Shaping an antibody Fv against a bacterial glutaredoxin family protein

Our target is a bacterial protein of the glutaredoxin family, or possibly one domain of it. The site spans a few strands and the helices and loops around them, mixing hydrophobic side chains with acidic ones.

Target sequence: MNLTLLGRQACHLCDKAADALAALRDEFHLVVTSVDIDGHDDLVRDFGVRIPVVLGPDGEVLAEGIVTEAKLAMEFGRLCE

Starting binder: VH: QVQLVQSGAEVKKPGSSVKVSCKASGGLFSIYNYSWVRQAPGQGLEWMGWIMPLTGITNYAQKFQGRVIITADESSNTAYMELNSLKSEDTAVYYCAKREVEKRYDDSGTYWEVKEIWGQGTMVTVSS VL: DIVLTQTPLSLPVSLGDQASISCRSSQSLLSSNGYSFLHWYLQKPGQSPKLLIYKVSNRISGVPDRFSGSGSGTDFTLKISRVEAEDLGVYFCSQTTLDGILTFGAGTKLELK

Backbone model:
């Protein structure tokens, strides 16, 4: 399952989101690509106050802001149903 | 409202290459996968591959691996498909498409709203 | 790789008939080690394909309720309860794996007798 993590450098909540994704990696066969939004004006405009943002395979926002392992596991289960 | 507008029809000789463009307008460009699908005259649909412009990650159908190059340019909101070493059997209409999935809420709970947008198609004719 | 086999390849009908189109996958779409989703498309003459049914049975917004999808595992069906003139065209099933591999069936042409 290919996911994208939108975040910034020096972002504590982004680090926690990355840790939550790492904890679920083997169970859900995740391939996570992290992107720093500061190189992308459109992403800063649309996601700058929302990061961290976890994007699903079709661009769906699965989680944002405070991202927990429990929230992610629930959303990943819903994608497979 | 999202639209995908493709480059115009092309006539090519065998052994040459073609590069078809797909310009997106409306909405975000870079966070969605852009697929390329072709259809030979009177035939079915054949998926060629996709790109996620934000990450540059591509995935190619095995049949086209080594002949197709899919790229994206965020500055112009344009995806490209290049097919090399053309043969007469590559004569087809080439489509780009994107799928957008959004989380929605109603009285029944949470559901996923799906929108899929296709370009108008680009006819590529390969003949000597 | 998953191969989708559609039957029939051509389906002549009269307006008001019920129509049924079959799609069979070469592998179960419910594997615990691989998961994929089946979709249905309609392509009218001279137009780009349009998604009708997402994930087996979910109609896309604007698709009439005379369209229904069903099935699981390897066997899937699209039904049209009362065919209208706007329903004529070629129907494709497709599948998408979680890693983004996409395949299409060969198509079923729904046409007037």
């Amino acid at each position: 399952m290919n996911l994208t993590l939108l975040g910034r450098q020096a972002c504590h909540l982004c680090d926690k989101a990355a840790d939550a994704l790492a904890a679920l990696r083997d169970e859900f066969h995740l391939v996570v690509t992290s992107v720093d939004i500061d190189g992308h004006d459109d992403l800063v405009r649309d996601f700058g106050v929302r990061i961290p943002v976890v994007l699903g395979p079709d661009g769906e926002v699965l989680a944002e802001g405070i991202v927990t392992e429990a929230k992610l596991a629930m959303e990943f289960g819903r994608l497979c149903e | 409202q999202v639209q995908l507008v493709q480059s115009g029809a092309e006539v090519k000789k065998p052994g040459s290459s073609v590069k078809v463009s797909c310009k997106a307008s409306g909405g975000l460009f870079s966070i969605y996968n852009y697929s390329w699908v072709r259809q030979a005259p009177g035939q079915g649909l054949e998926w060629m591959g996709w790109i996620m412009p934000l990450t540059g990650i591509t995935n190619y159908a095995q049949k086209f691996q080594g002949r197709v190059i899919i790229t994206a340019d965020e500055s112009s909101n344009t995806a490209y498909m290049e097919l090399n070493s053309l043969k007469s059997e590559d004569t087809a209409v080439y489509y780009c498409a994107k799928r957008e999935v959004e989380k929605r809420y109603d009285d029944s709970g949470t559901y996923w709203e799906v929108k899929e947008i296709w370009g108008q198609g680009t006819m590529v004719t390969v003949s000597s | 790789d998953i191969v989708l086999t559609q039957t029939p390849l051509s389906l002549p009908v009269s307006l008001g008939d019920q129509a049924s189109i079959s799609c069979r996958s070469s592998q179960s779409l419910l594997s615990s080690n691989g998961y994929s989703f089946l979709h249905w498309y309609l392509q009218k003459p001279g137009q780009s394909p349009k998604l009708l049914i997402y994930k087996v049975s979910n109609r896309i917004s604007g698709v009439p309720d005379r369209f229904s999808g069903s099935g699981s595992g390897t066997d899937f069906t699209l039904k049209i309860s009362r065919v209208e003139a706007e329903d004529l065209g070629v129907y494709f099933c497709s599948q998408t794996t979680l890693d983004g591999i996409l395949t299409f069936g060969a198509g079923t042409k729904l046409e007037l007798k």

All structures here are computed, and every effect on binding is judged from those models rather than measured. H: and L: mark the binder's heavy and light chains, each numbered sequentially, and residues without a prefix belong to the target. Each mutant is made from, and compared with, the best design so far, called the reference.

Begin with H:T55S + H:T110N + L:Y35W. H:T55 in CDR-H2 rests on T33, H:T110 in CDR-H3 grazes R78, and L:Y35 in CDR-L1 lies against C80. Is this mutant expected to enhance or reduce affinity?

Prediction: Reduce it, so the starting design remains the reference. The new residues keep the same partners, while H:W50 reaches N2 and H:V101 gains backbone hydrogen bonds to D58 and E60. These contacts do not explain the decline.

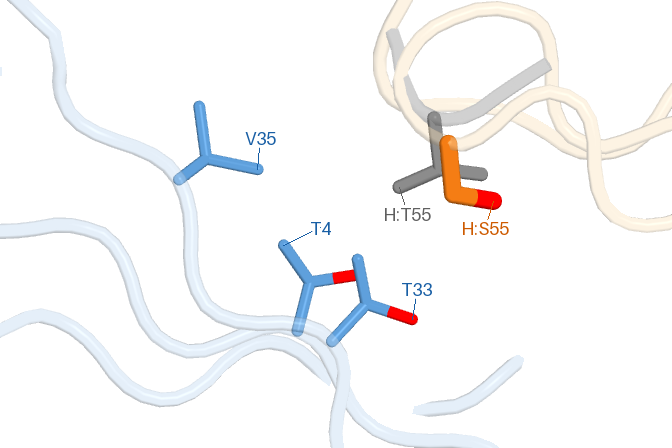
H:T55S near T4, T33 and V35, with the old side chain gray, the new one orange and target residues blue. Only one of the repeated predictions is pictured each time, with dashes for its possible hydrogen bonds; the discussion ignores those that don't recur across predictions.

H:V101, in CDR-H3, lies against the acidic loop residues D58 and E60. Could H:V101K cost the binder some of its modelled grip?

Prediction: No, the grip stays about as before, and the swap is not kept. Lysine holds the packing and adds salt bridges to both acids. Perhaps the cost of stripping water from the charges offsets their attraction.

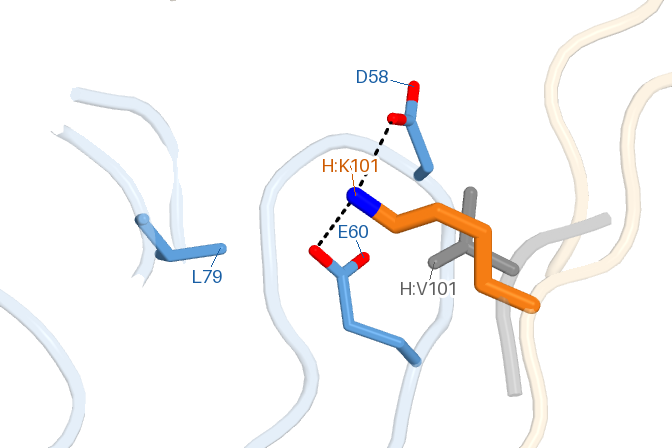
H:V101K with D58, E60 and L79.

H:S30, in CDR-H1, only brushes the helix residue L43. Is the H:S30E version predicted to be a better binder than the reference?

Prediction: Yes, it is the better binder and becomes the reference. Glutamate settles against L43, and H:V101 gains a backbone hydrogen bond to D58. The longer side chain's packing may outweigh repulsion from nearby D42.

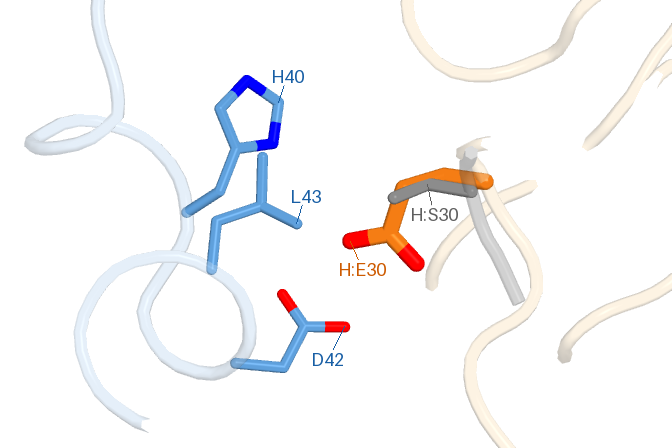
H:S30E with H40, D42 and L43.

H:L54, in CDR-H2, nestles among V35, H40 and L43, while L:N33 and L:D99 just skim the target's H29 and N2, respectively. With H:L54N + L:N33S + L:D99S, does the modelled binder hold on any differently?

Prediction: Yes, it loses much of its hold, and no reliable bound arrangement emerges. A polar asparagine in a largely hydrophobic patch is the natural suspect, though the light-chain swaps cannot be cleared.

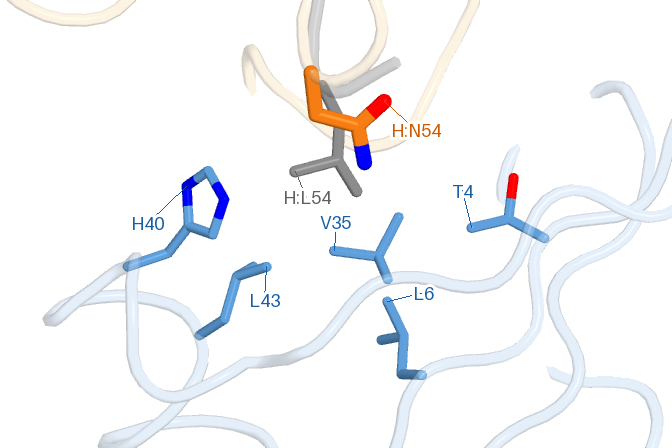
H:L54N, overlaid on the reference's pose, with T4, L6, V35, H40 and L43.

Stay with that leucine and its neighbors V35, H40 and L43. Should we expect H:L54Y alone to raise or lower affinity?

Prediction: Lower it sharply. Again the binder cannot be placed with confidence, and this time one swap is responsible. The patch seems to suit leucine's shape as well as its hydrophobicity, and a long, flat ring may not fit.

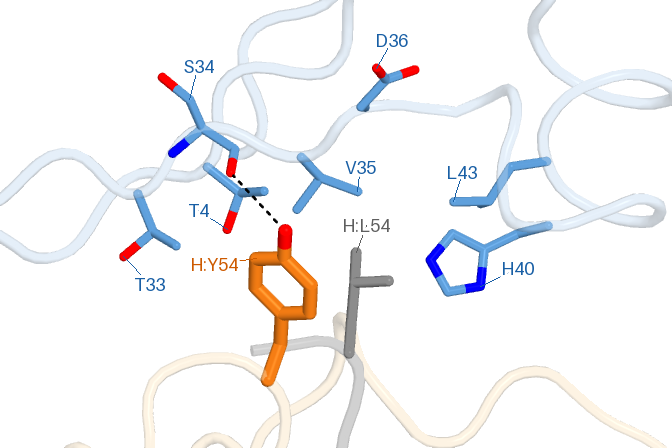
H:L54Y with T4, T33, S34, V35, D36, H40 and L43.

Now take H:V101K + H:T110I + L:L102R. H:V101 lies on D58 and E60 and bonds to the D58 backbone, H:T110 grazes R78, and L:L102 in CDR-L3 has no lasting target contact. Could these swaps loosen the predicted grip?

Prediction: No, the grip tightens, and all three enter the reference. H:K101 adds a salt bridge to D58, while the other new residues have no stable partner. H:N33 now packs on P57 and bonds to it backbone to backbone, and L:F37 reaches E81. Since H:V101K alone was neutral earlier, we cannot simply credit the lysine.

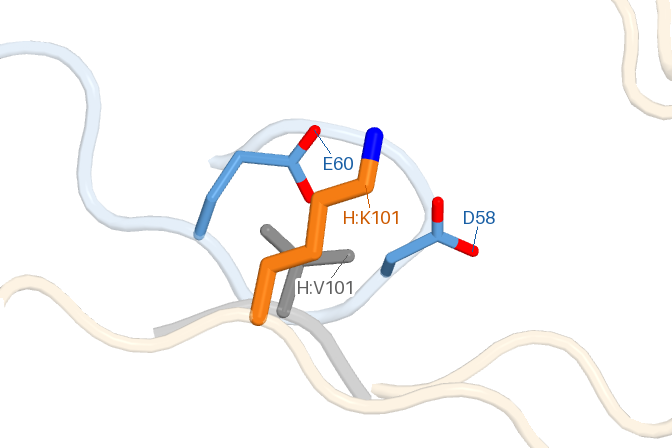
H:V101K with D58 and E60.

Within CDR-H3, H:K101 forms a salt bridge with D58, H:K103 forms one with E75, and H:W112 covers E60 and L62. Is H:K101R + H:K103R + H:W112Y expected to bind better than the reference?

Prediction: No, it is a poorer binder. H:R101 moves its salt bridge to E60, and H:R103 keeps E75 but sits near the like charge of R78. H:Y112 hydrogen-bonds to E75 but leaves L62, and H:N33 stops packing on P57. Lost hydrophobic cover and repulsion could both contribute.

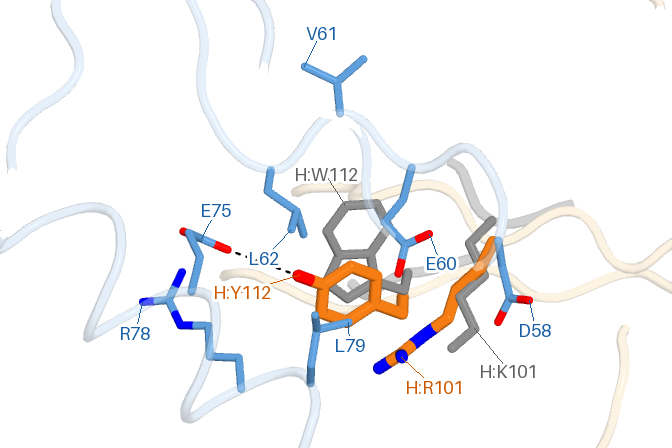
H:K101R and H:W112Y with D58, E60, V61, L62, E75, R78 and L79.

Consider H:L54V + L:F37W + L:K55N. H:L54 meets V35, H40 and L43. At the target's C-terminus, L:F37 of CDR-L1 lies along L79, C80 and E81, and L:K55 of CDR-L2 brushes R78 and E81. Does the predicted hold change?

Prediction: Yes, it weakens. Valine reaches only V35, and H:Y32 leaves D58 and G59. L:W37 and L:N55 hydrogen-bond to the backbones of L79 and E81, respectively, but the ring loses C80 and E81. The new bonds apparently fail to repay the lost packing.

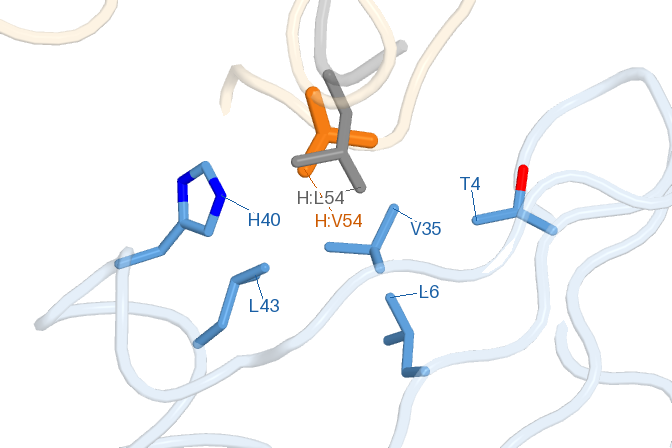
H:L54V with T4, L6, V35, H40 and L43.

L:L29, in CDR-L1, makes no consistent contact with the target. Is L:L29P expected to enhance or reduce affinity?

Prediction: Neither, and the reference stands. Proline makes no consistent contact either, and the loop seems to tolerate its restricted backbone.

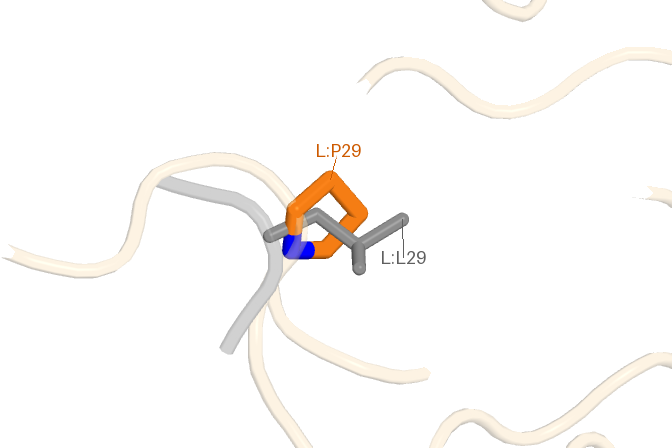
L:L29P, with no target residue close enough to draw.

H:L28, in CDR-H1, leans on D42, D46 and F47. In CDR-H3, H:R99 lies on D58, and H:W112 on E60 and L62. Could H:L28T + H:R99Y + H:W112Y cost some modelled grip?

Prediction: Yes, the grip loosens greatly. Threonine loses F47 and only skims the aspartates. H:Y99 still meets D58, but without a positive charge, and H:Y112 again misses L62. H:Y32 also leaves D58, and H:N33 its packing on P57. Several losses probably add up.

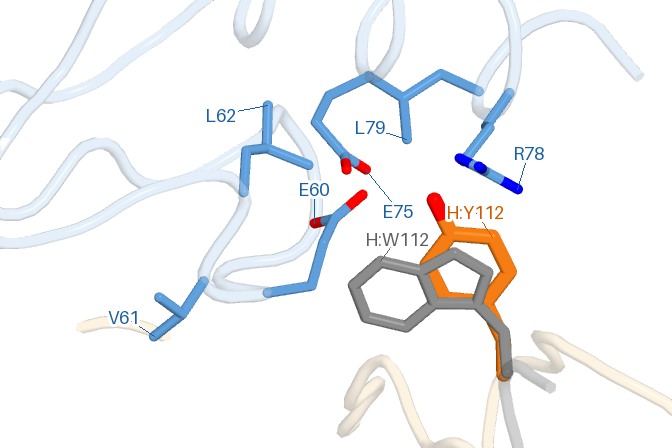
H:W112Y with E60, V61, L62, E75, R78 and L79.

H:E30 rests on L43 near D42, its neighbor H:I31 on L55, and L:F37 on L79, C80 and E81. Is H:E30L + H:I31V + L:F37Y predicted to outdo the reference?

Prediction: No, it is a far poorer binder, with no trustworthy placement on the target. Leucine would remove a charge repulsion, but valine shortens the reach toward L55 and tyrosine adds a polar tip. We cannot separate their effects here.

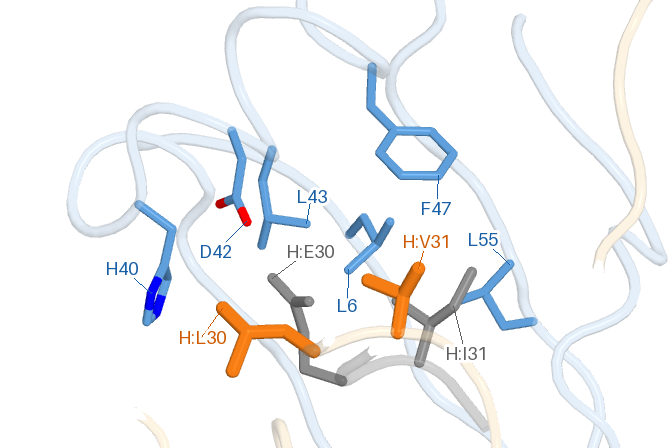
H:I31V and H:E30L with L6, H40, D42, L43, F47 and L55.

In H:I110Y + L:L29P + L:I60L, none of the old residues, including L:I60 in CDR-L2, stays in touch with the target. Does the modelled binder hold on any differently?

Prediction: Yes, it holds on better, and all three swaps are carried forward. H:Y110 packs against the helix residues E75 and R78, hydrogen-bonding to E75 and, through a backbone bond, to R78. The light-chain residues still have no steady partner. Tyrosine, offering both a broad ring and a hydroxyl, is the likeliest cause, though it is not tested alone.

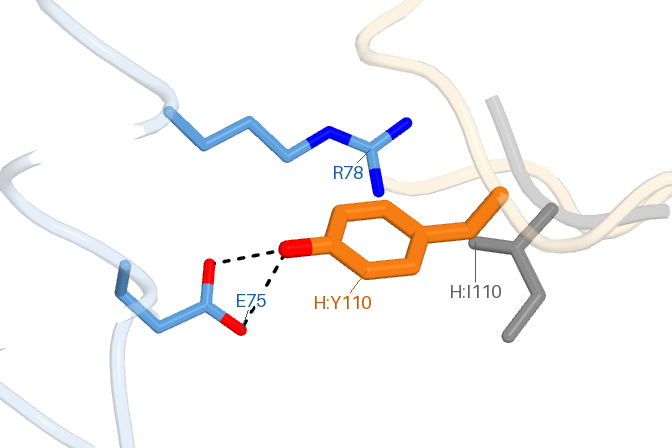
H:I110Y with E75 and R78.

Return to H:R99, lying against D58. Should we expect H:R99K to raise or lower affinity?

Prediction: Lower it sharply. Lysine keeps both the charge and the packing on D58, so the contacts offer no explanation. Arginine's flat guanidinium group may support the loop's shape in a way that neither lysine nor tyrosine can.

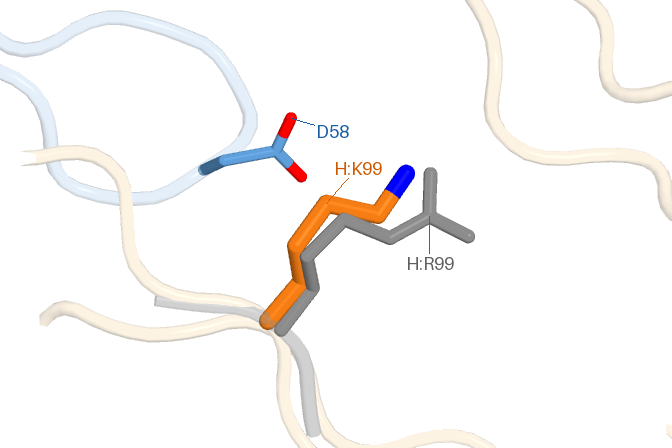
H:R99K with D58.

H:N33, in CDR-H1, packs on P57 and shares a backbone hydrogen bond with it. Could H:N33P loosen the predicted grip?

Prediction: Yes, severely, and no dependable pose remains. Proline has no backbone NH to donate, so it probably breaks that bond, and it may distort the loop too.

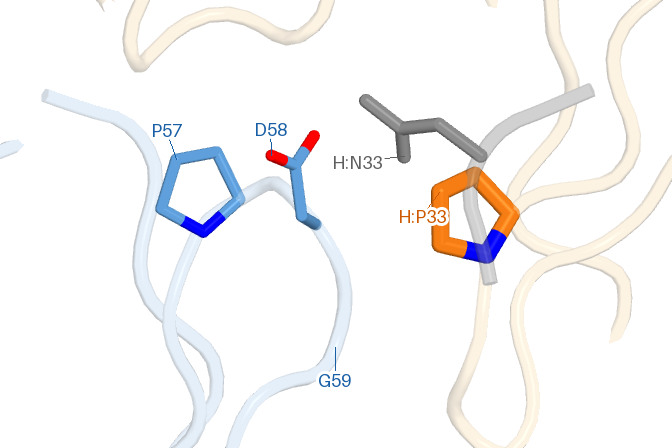
H:N33P with P57, D58 and G59.

H:L28 meets D42, D46 and F47, H:Y110 engages E75 and R78, and L:L30 in CDR-L1 has no regular partner. Is H:L28F + H:Y110K + L:L30I expected to be the better binder?

Prediction: No, it is much poorer. H:K110 gives up tyrosine's bonds and packing and puts a positive charge beside R78. H:F28 trades D46 for L43, while H:E30 loses L43 and the framework residue H:E74 loses its hydrogen bond to H40. L:I30 remains unengaged. Either heavy-chain swap could plausibly do the damage.

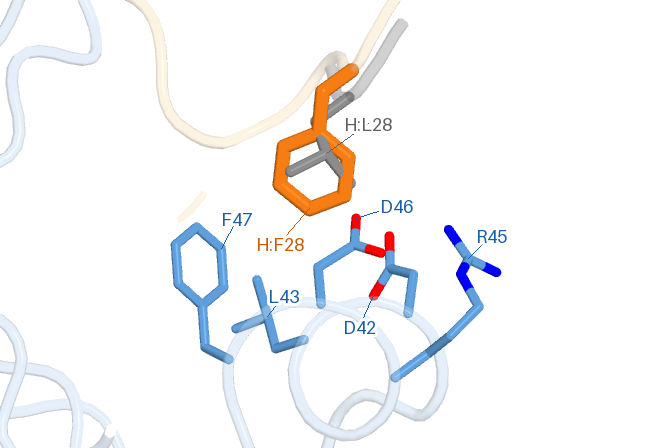
H:L28F with D42, L43, R45, D46 and F47.

In the current reference, L:F37 lies against C80. With L:F37Y alone, does the predicted hold change?

Prediction: Yes, much of it is lost. The ring now barely reaches C80, and new contacts of L:N33 with C80 and L:Y35 with E81 do not compensate. The hydroxyl probably fits poorly here, which may also have hurt the earlier mutant carrying this swap.

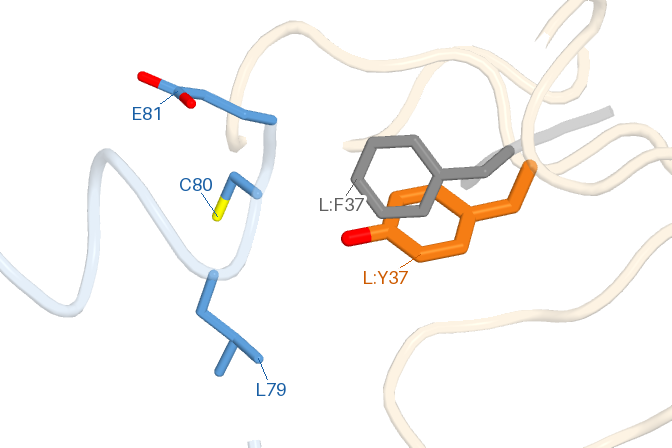
L:F37Y with L79, C80 and E81.

The best design overall is therefore the reference made with H:I110Y + L:L29P + L:I60L. Relative to the start it carries H:S30E + H:V101K + H:T110Y + L:L29P + L:I60L + L:L102R. It is predicted to bind far better, with a confidently modelled interface.

Final binder: VH: QVQLVQSGAEVKKPGSSVKVSCKASGGLFEIYNYSWVRQAPGQGLEWMGWIMPLTGITNYAQKFQGRVIITADESSNTAYMELNSLKSEDTAVYYCAKREKEKRYDDSGYYWEVKEIWGQGTMVTVSS VL: DIVLTQTPLSLPVSLGDQASISCRSSQSPLSSNGYSFLHWYLQKPGQSPKLLIYKVSNRLSGVPDRFSGSGSGTDFTLKISRVEAEDLGVYFCSQTTLDGIRTFGAGTKLELK

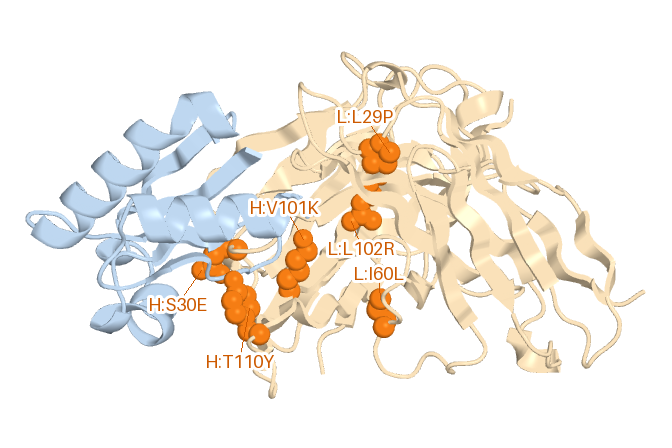
The whole final complex, with the target pale blue, the binder pale orange and side chains that differ from the start as orange spheres.

So what does this target want? The predictions favor closely fitted hydrophobic side chains: leucine at H:54 among V35, H40 and L43, and phenylalanine at L:37 against C80. They also favor keeping H:L28 on F47, H:I31 on F47 and L55, and H:W112 on L62, although these are changed only in combination.

Along the target's P57 to E60 loop, the models favor asparagine at H:33, with its backbone free to bond, and arginine specifically at H:99. Lysine at H:101 pairs with the acids but shows no predicted gain alone. Glutamate at H:30 adds packing on L43, and tyrosine at H:110 appears to suit E75 and R78.

The predictions argue against shrinking or enlarging H:L54, putting proline at H:33, adding a hydroxyl at L:37 and, more tentatively, bringing positive charge close to R78. A new salt bridge or hydrogen bond does not by itself promise better predicted binding, especially when packing is lost along the way.